The target was an HNH nuclease domain-containing protein.

Target sequence: MNNRKKRDNKLYSVTRKQAYERDNGQCVICGYRAEQCHHIVFRSQGGLSDLRNLACLCMQCHNQAHGVFAKEIRKHLLEEIEKRTDEYEKMQN

Starting nanobody, numbered sequentially along the chain: QLQLVESGGGLVQAGGSMRLSCAASRNINNGDVGWHRQAPGKQRELVAKIFVPFEYYADSVKGRFTISRDNTKNTVYLQMNSLKVEDTAVYYCAATDSRTFREYWGQGTQVTVSS

Modelled complex:
């Protein structure tokens, strides 16, 4: 594992918890219980574990994020997560 | 078990409109539903799919077909406008169970577009 991956893994250990707190443990798309923390820009595409690149999703919505709806889901999540993270960071201050 | 029943198919003149319905025997909540078609001698193709609030359309039908879902009636519709002879096919409704990821198919409904 190279240093960039090690650094991102350490970041993820923090931001994953923050994403769950921001998203109230619920899927950002459907509101059902979140089952994983999704990288909006995929790690395979160079996406990093910054909080604004993370969204809690249920398994079904995560599967759909990798199918024919991938581009539309990415656009939706980026817009929604930007709003949520702005609000979350205000409450932290 | 999930059962899907298509209706609304038939014969229509080119340029006309037709609405297909797909009634599901139960609520599929966080599932997707799509319409596929198979013309004689061709492979089955995905025409439109809905996973609320997201919609997908094949390039050949964009601007002419609209998929919609009535969450309270467990029914999905395909509104087909500006129909062309090449839209002639058997149209199938398919849905994915969100819990098991099992795919279910209807029996199909024939749509025939005459010139």
């Amino acid at each position: 594992m190279n240093n960039r991956k090690k650094r991102d893994n350490k970041l993820y250990s923090v931001t994953r918890k923050q994403a769950y707190e921001r998203d109230n443990g619920q899927c950002v798309i459907c509101g059902y219980r979140a089952e994983q923390c999704h990288h909006i820009v995929f790690r395979s595409q160079g996406g990093l574990s910054d909080l604004r690149n993370l969204a809690c999703l249920c398994m079904q919505c995560h599967n759909q994020a990798h199918g024919v709806f991938a581009k539309e889901i990415r656009k939706h999540l980026l817009e929604e997560i930007e709003k949520r993270t702005d609000e979350y960071e205000k409450m932290q201050n | 078990q999930l059962q899907l029943v298509e209706s609304g198919g038939g014969l229509v003149q080119a340029g006309g409109s037709m609405r297909l319905s797909c009634a599901a025997s139960r609520n599929i909540n966080n599932g997707d539903v799509g319409w596929h078609r198979q013309a004689p001698g061709k492979q089955r193709e995905l025409v439109a799919k809905i996973f609320v609030p997201f919609e997908y359309y094949a390039d050949s039908v964009k601007g002419r077909f609209t998929i919609s879902r009535d969450n309270t009636k467990n029914t999905v519709y395909l509104q087909m406008n500006s129909l062309k002879v090449e839209d002639t096919a058997v149209y199938y409704c398919a849905a994915t169970d969100s819990r098991t990821f099992r795919e279910y198919w209807g029996q199909g409904t024939q749509v025939t577009v005459s010139s």

All structures and effects on binding described here were computed, and none was tested by experiment.

The first candidate put glycine in place of Asp32 in CDR1 and leucine in place of Phe101 in CDR3, and computed binding went down sharply. In the starting design, Asp32 hydrogen-bonded to the target's Gln64, while Phe101 lay against the target's Met59 and Gln60, all helical residues. Glycine has no side chain to make that bond, and leucine lacks the flat ring. The candidate could not be placed reliably, and either loss might have been responsible.

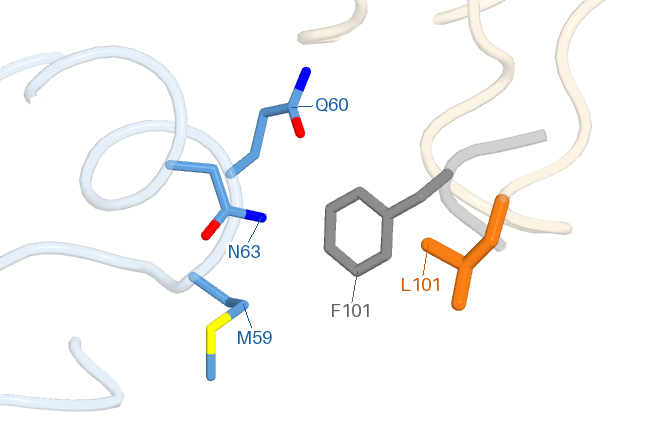
Leucine (orange) in place of Phe101 (gray), overlaid on the earlier pose, with target Met59, Gln60 and Asn63 in blue. In every panel, a dashed line is a polar contact in that particular model; the description keeps to bonds found in a majority of the models.

Arginine in place of Ser98, in CDR3, left computed binding about level. Serine had only grazed the target's Gln60, whereas the longer arginine rested against both Gln60 and the target's Tyr32. Elsewhere, the binder's framework residue Leu46 met target Val68, and the binder's Asn30 stopped packing against Gln60. The rearrangement brought no clear advantage, so the starting design remained the baseline.

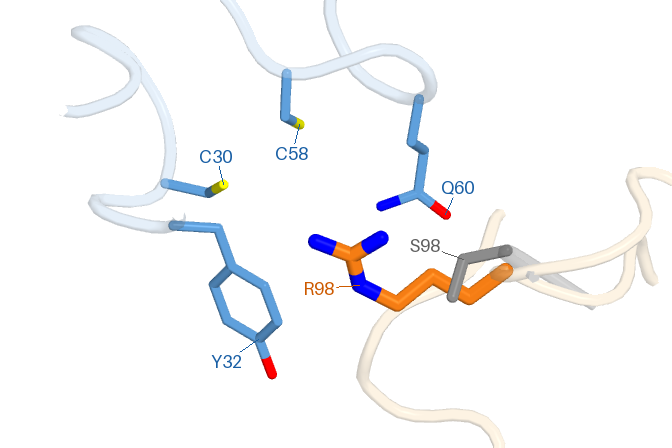
Arginine in place of Ser98, with target Cys30, Tyr32, Cys58 and Gln60.

With isoleucine in place of both Asp32 and Phe101, the nanobody ranked worse. No dependable pose emerged, but isoleucine's side chain cannot reproduce the hydrogen bond to target Gln64, and its branched shape may fit target Met59 and Gln60 less well than a ring. The same two positions had again changed together, so their contributions could not be separated.

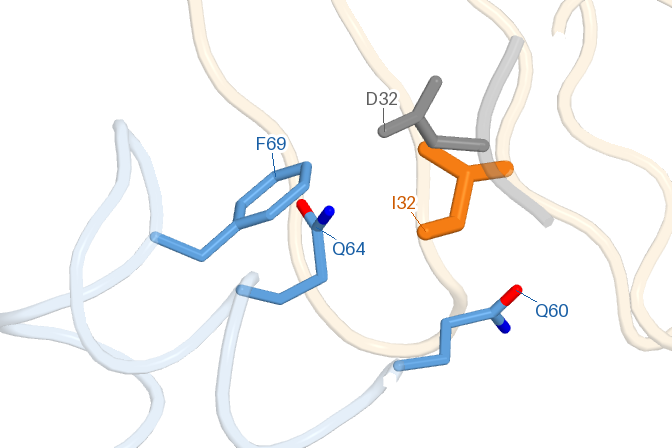
Isoleucine in place of Asp32, near target Gln60, Gln64 and Phe69.

Glutamate in place of Asp32, together with phenylalanine in place of Tyr56 in CDR2, was predicted to be damaging. Glutamate keeps the charge but adds a methylene, which could spoil the geometry of the bond to target Gln64. Phenylalanine keeps the ring that had lain against target Val68 and Phe69 but drops the hydroxyl. Conservative as both substitutions were, they left the binding mode uncertain.

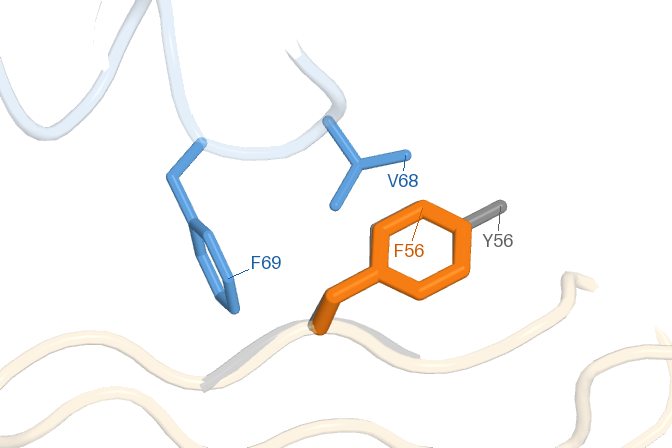
Phenylalanine in place of Tyr56, beside target Val68 and Phe69.

Leucine in place of Asn30, in CDR1, was predicted to be tolerated, without any gain. The asparagine had sat against the target's Cys30 and Gln60, with a backbone hydrogen bond to the latter, while leucine found no lasting partner. Those contacts therefore appeared dispensable, and the baseline stayed as it was.

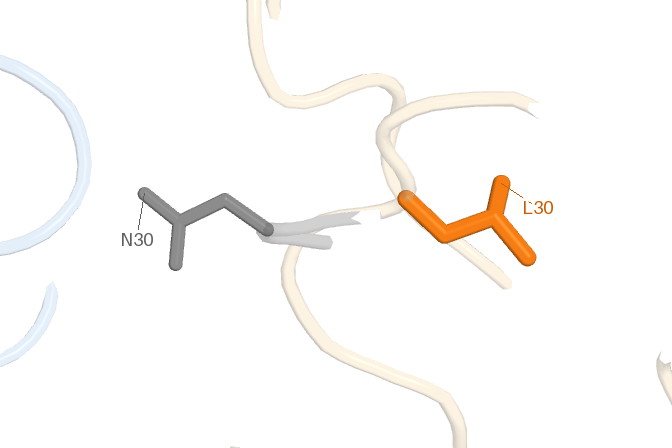
Leucine in place of Asn30, with the old binder overlaid on the new pose and no target residue close enough to draw.

A candidate carrying tyrosine in place of Phe51, in CDR2, and arginine in place of Ser98 ranked better and became the baseline. Tyr51 kept the old ring's target neighbors: Gln60, Cys61, Gln64 and Phe69. Arg98 again reached target Tyr32 and Gln60, this time also hydrogen-bonding to the glutamine. As before, the binder's Leu46 gained target Val68 and its Asn30 lost the packing against Gln60. Since arginine alone had been neutral, the gain presumably came from the added hydroxyl or from the two substitutions acting together.

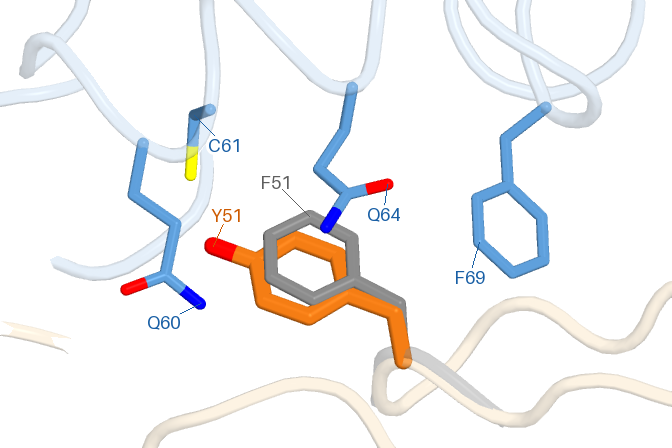
Tyrosine in place of Phe51, among target Gln60, Cys61, Gln64 and Phe69.

Valine in place of Phe54, in CDR2, was expected to reduce affinity severely. The phenylalanine had spanned the target's loop residue Phe69 and its helical residues Glu72, Ile73 and His76, and with valine there was no convincing placement on the target. Because this substitution came alone, it suggested that hydrophobic character was insufficient here, and that the reach and broad face of the ring mattered.

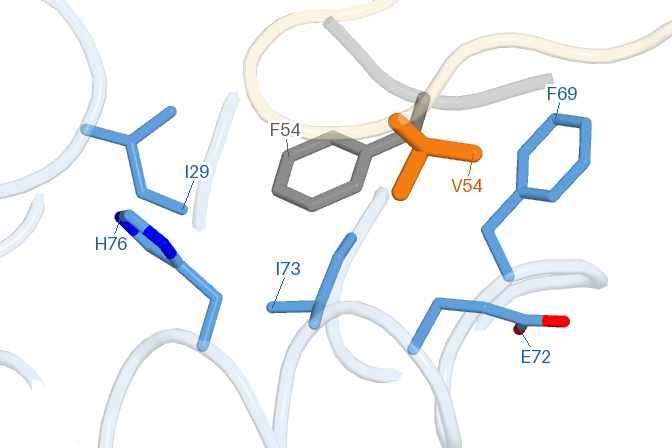
Valine in place of Phe54, with target Ile29, Phe69, Glu72, Ile73 and His76.

Glutamate in place of Asp32, combined with phenylalanine in place of Tyr51, sent computed binding far down. In the baseline, Asp32 both touched and hydrogen-bonded to target Gln64, which also adjoined the Tyr51 ring. The candidate's own contacts could not be trusted, and neither substitution was isolated. Still, every candidate that replaced Asp32 had fared poorly, consistent with a short carboxylate suiting the amide of Gln64.

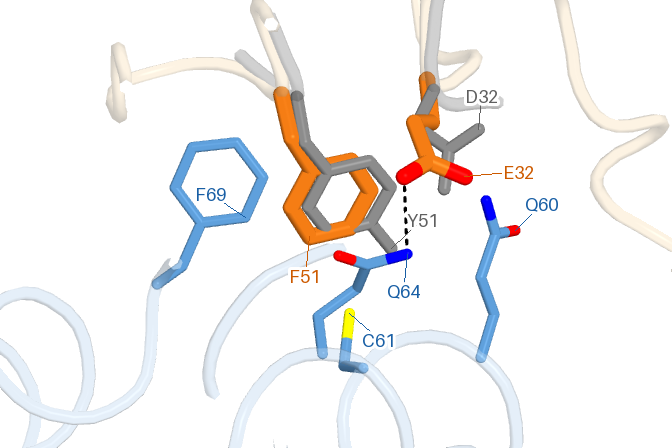
Phenylalanine in place of Tyr51 and glutamate in place of Asp32, with target Gln60, Cys61, Gln64 and Phe69.

Phenylalanine in place of Pro53, in CDR2, was predicted to be advantageous and was carried forward. Proline had made no persistent contact, but the new ring settled against target His76, already a partner of the binder's Phe54. The binder's neighboring Val52 also gained contact with target Ile29. An aromatic ring is a natural partner for histidine, although removing proline's backbone constraint may also have helped the loop fit.

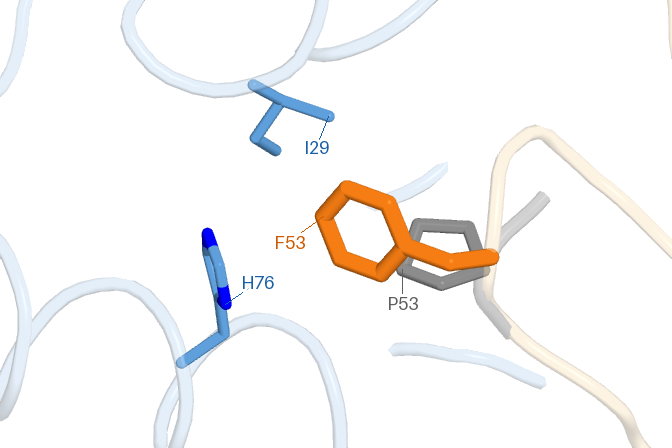
Phenylalanine in place of Pro53, with target Ile29 and His76.

Alanine in place of Tyr51 and tyrosine in place of Phe53 together ranked far worse than this new baseline. Alanine removed the ring that had bridged target Gln60, Cys61, Gln64 and Phe69, while tyrosine added a hydroxyl to the ring beside target His76. A gap at position 51 seemed the likelier cause, but with paired substitutions and an unresolved pose, that remained an inference.

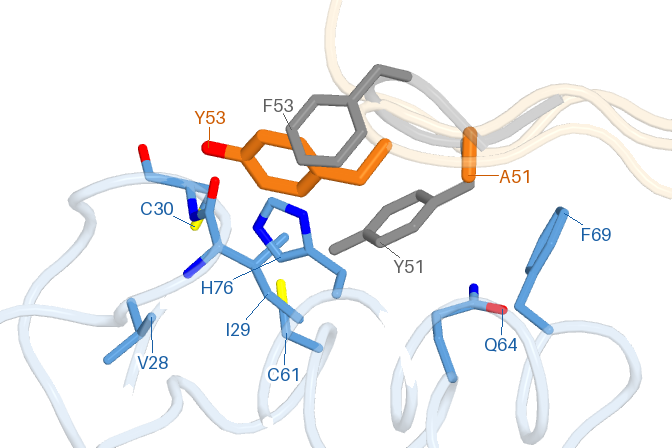
Tyrosine in place of Phe53 and alanine in place of Tyr51, overlaid on the earlier pose, with target residues including Ile29, Cys61, Gln64, Phe69 and His76.

Aspartate in place of Gly31, in CDR1, made little difference to computed binding and was not kept. Both residues merely brushed the target's Gln60. The position apparently had room for a small charged side chain but offered it nothing useful to engage.

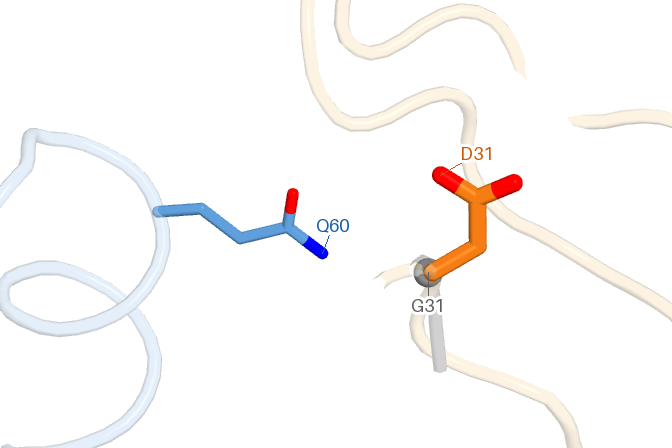
Aspartate in place of Gly31, near target Gln60.

Next came phenylalanine in place of Lys49, in CDR2, with isoleucine in place of Arg98, a combination predicted to be highly damaging. Lys49 had leaned on target Phe69, and Arg98 on target Tyr32 and Gln60. Long, positively charged side chains often sit well beside aromatic rings, and both were exchanged for less flexible hydrophobic ones. No well-defined complex resulted, and the cost could not be divided between them.

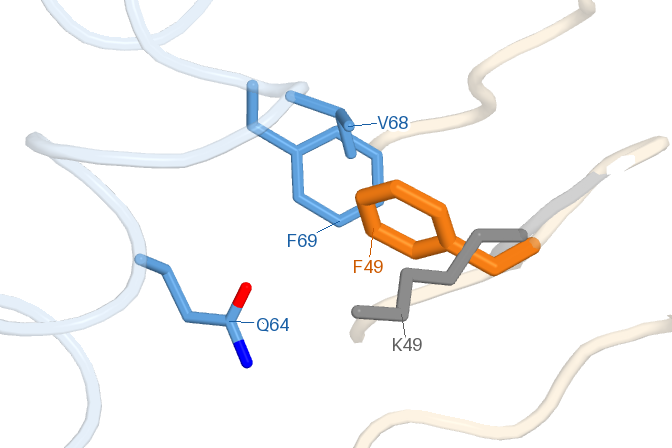
Phenylalanine in place of Lys49, overlaid on the earlier pose, with target Gln64, Val68 and Phe69.

Valine in place of Lys49, on its own, drove computed binding steeply down. The binder again lacked a reliable orientation, so replacing this lysine could by itself unsettle the modeled interface. Valine may be too short to reach target Phe69. The bulkier phenylalanine had also fared badly, albeit in a pair, so lysine's charge or flexibility may have counted as well as its length.

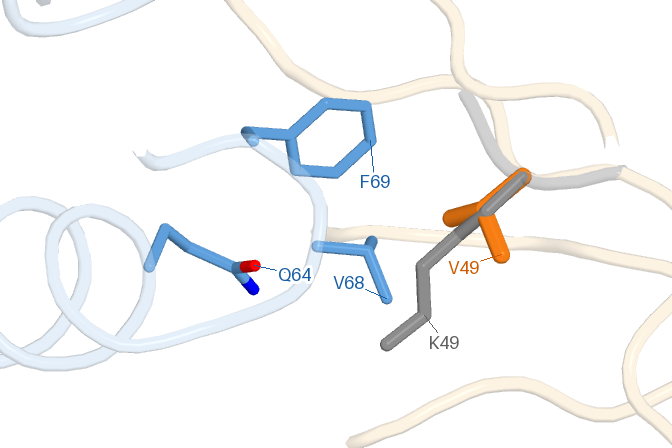
Valine in place of Lys49, overlaid on the earlier pose, near target Gln64, Val68 and Phe69.

Tryptophan in place of Tyr51, along with glycine in place of Arg98, was expected to reduce affinity. The larger ring retained target Cys61, Gln64 and Phe69, reached target Ile29 and Ile73, and hydrogen-bonded to Gln60. Glycine, however, gave up target Tyr32 and only skimmed Gln60, and the binder's Val52 lost its contact with Ile29. Tryptophan's wider reach thus gave no net benefit, whether because the arginine was missed or because the indole crowded its neighbor.

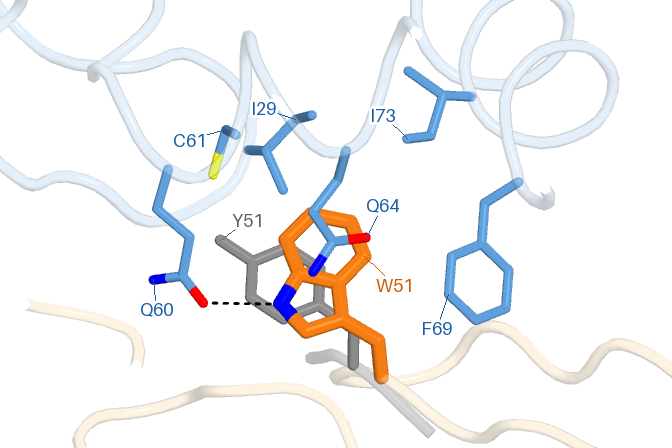
Tryptophan in place of Tyr51, among target Ile29, Gln60, Cys61, Gln64, Phe69 and Ile73.

With leucine in place of Val52 and threonine in place of Glu55, both in CDR2, computed binding went up, and this candidate became the baseline. Valine had rested against target Ile29, whereas leucine made only glancing contact with the target's Ile29, Cys30 and Cys61. Position 55 stayed at the fringe of target Phe69. These contacts did not explain the gain, and neither substitution could be credited alone.

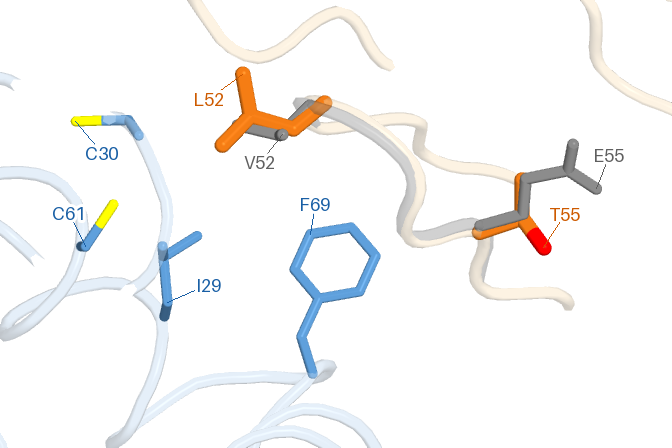
Leucine in place of Val52 and threonine in place of Glu55, with target Ile29, Cys30, Cys61 and Phe69.

Phenylalanine in place of Tyr51, now as a single substitution, ranked about the same, and tyrosine was retained. Either ring nestled among target Gln60, Cys61, Gln64 and Phe69, so the hydroxyl seemed to add little in this setting. That cautioned against crediting it alone for the earlier gain alongside Arg98. It also pointed to the binder's Glu32 as the likelier problem when it accompanied this reversion, although the baseline had since changed.

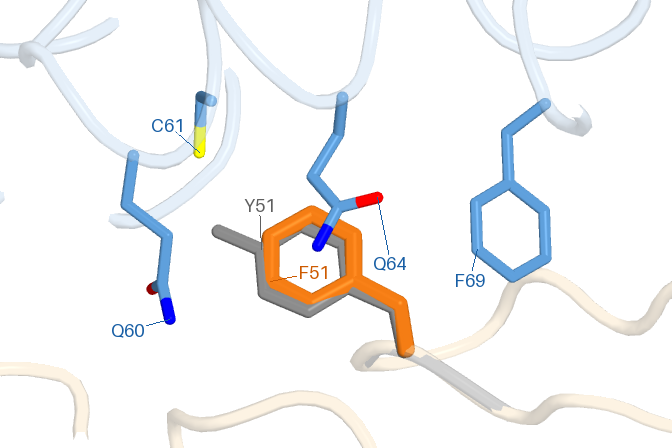
Phenylalanine in place of Tyr51, with target Gln60, Cys61, Gln64 and Phe69.

The best design overall carried tyrosine in place of Phe51, leucine in place of Val52, phenylalanine in place of Pro53, threonine in place of Glu55 and arginine in place of Ser98. It ranked far better than the starting nanobody, and its interface was predicted with moderate confidence.

Final sequence: QLQLVESGGGLVQAGGSMRLSCAASRNINNGDVGWHRQAPGKQRELVAKIYLFFTYYADSVKGRFTISRDNTKNTVYLQMNSLKVEDTAVYYCAATDRRTFREYWGQGTQVTVSS

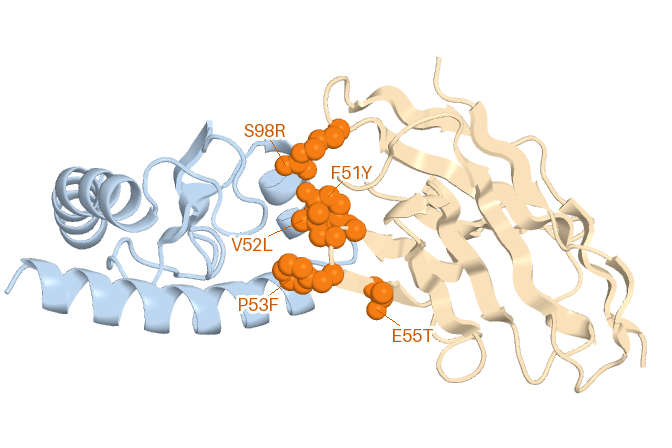
The whole final complex, with the target in pale blue, the binder in pale orange and the side chains that differ from the start as orange spheres.

Against this target, the predictions favored an aromatic-rich CDR2 gathered around the target's Phe69 and His76. Binder position 51 suited tyrosine or phenylalanine, lying against target Gln60, Cys61, Gln64 and Phe69. Phenylalanine was favored over proline at 53, beside His76, and strongly over valine at 54, across Phe69, Glu72, Ile73 and His76. The binder's long, charged Lys49 and its Tyr56 also bordered Phe69, while Tyr56 and Leu46 covered target Val68. Leu52 and Thr55 were favored as a pair, for reasons that stayed unclear.

Outside CDR2, the preferred binder kept the short, acidic Asp32 for target Gln64, the long Arg98 for target Tyr32 and Gln60, and the aromatic Phe101 for target Met59 and Gln60, though support for each came from paired substitutions. Binder positions 30 and 31 tolerated the substitutions tried, without benefit. The predictions argued most directly against shortening Lys49 or Phe54 to valine, and more tentatively against replacing Asp32, Arg98 or Phe101 or removing the ring at position 51.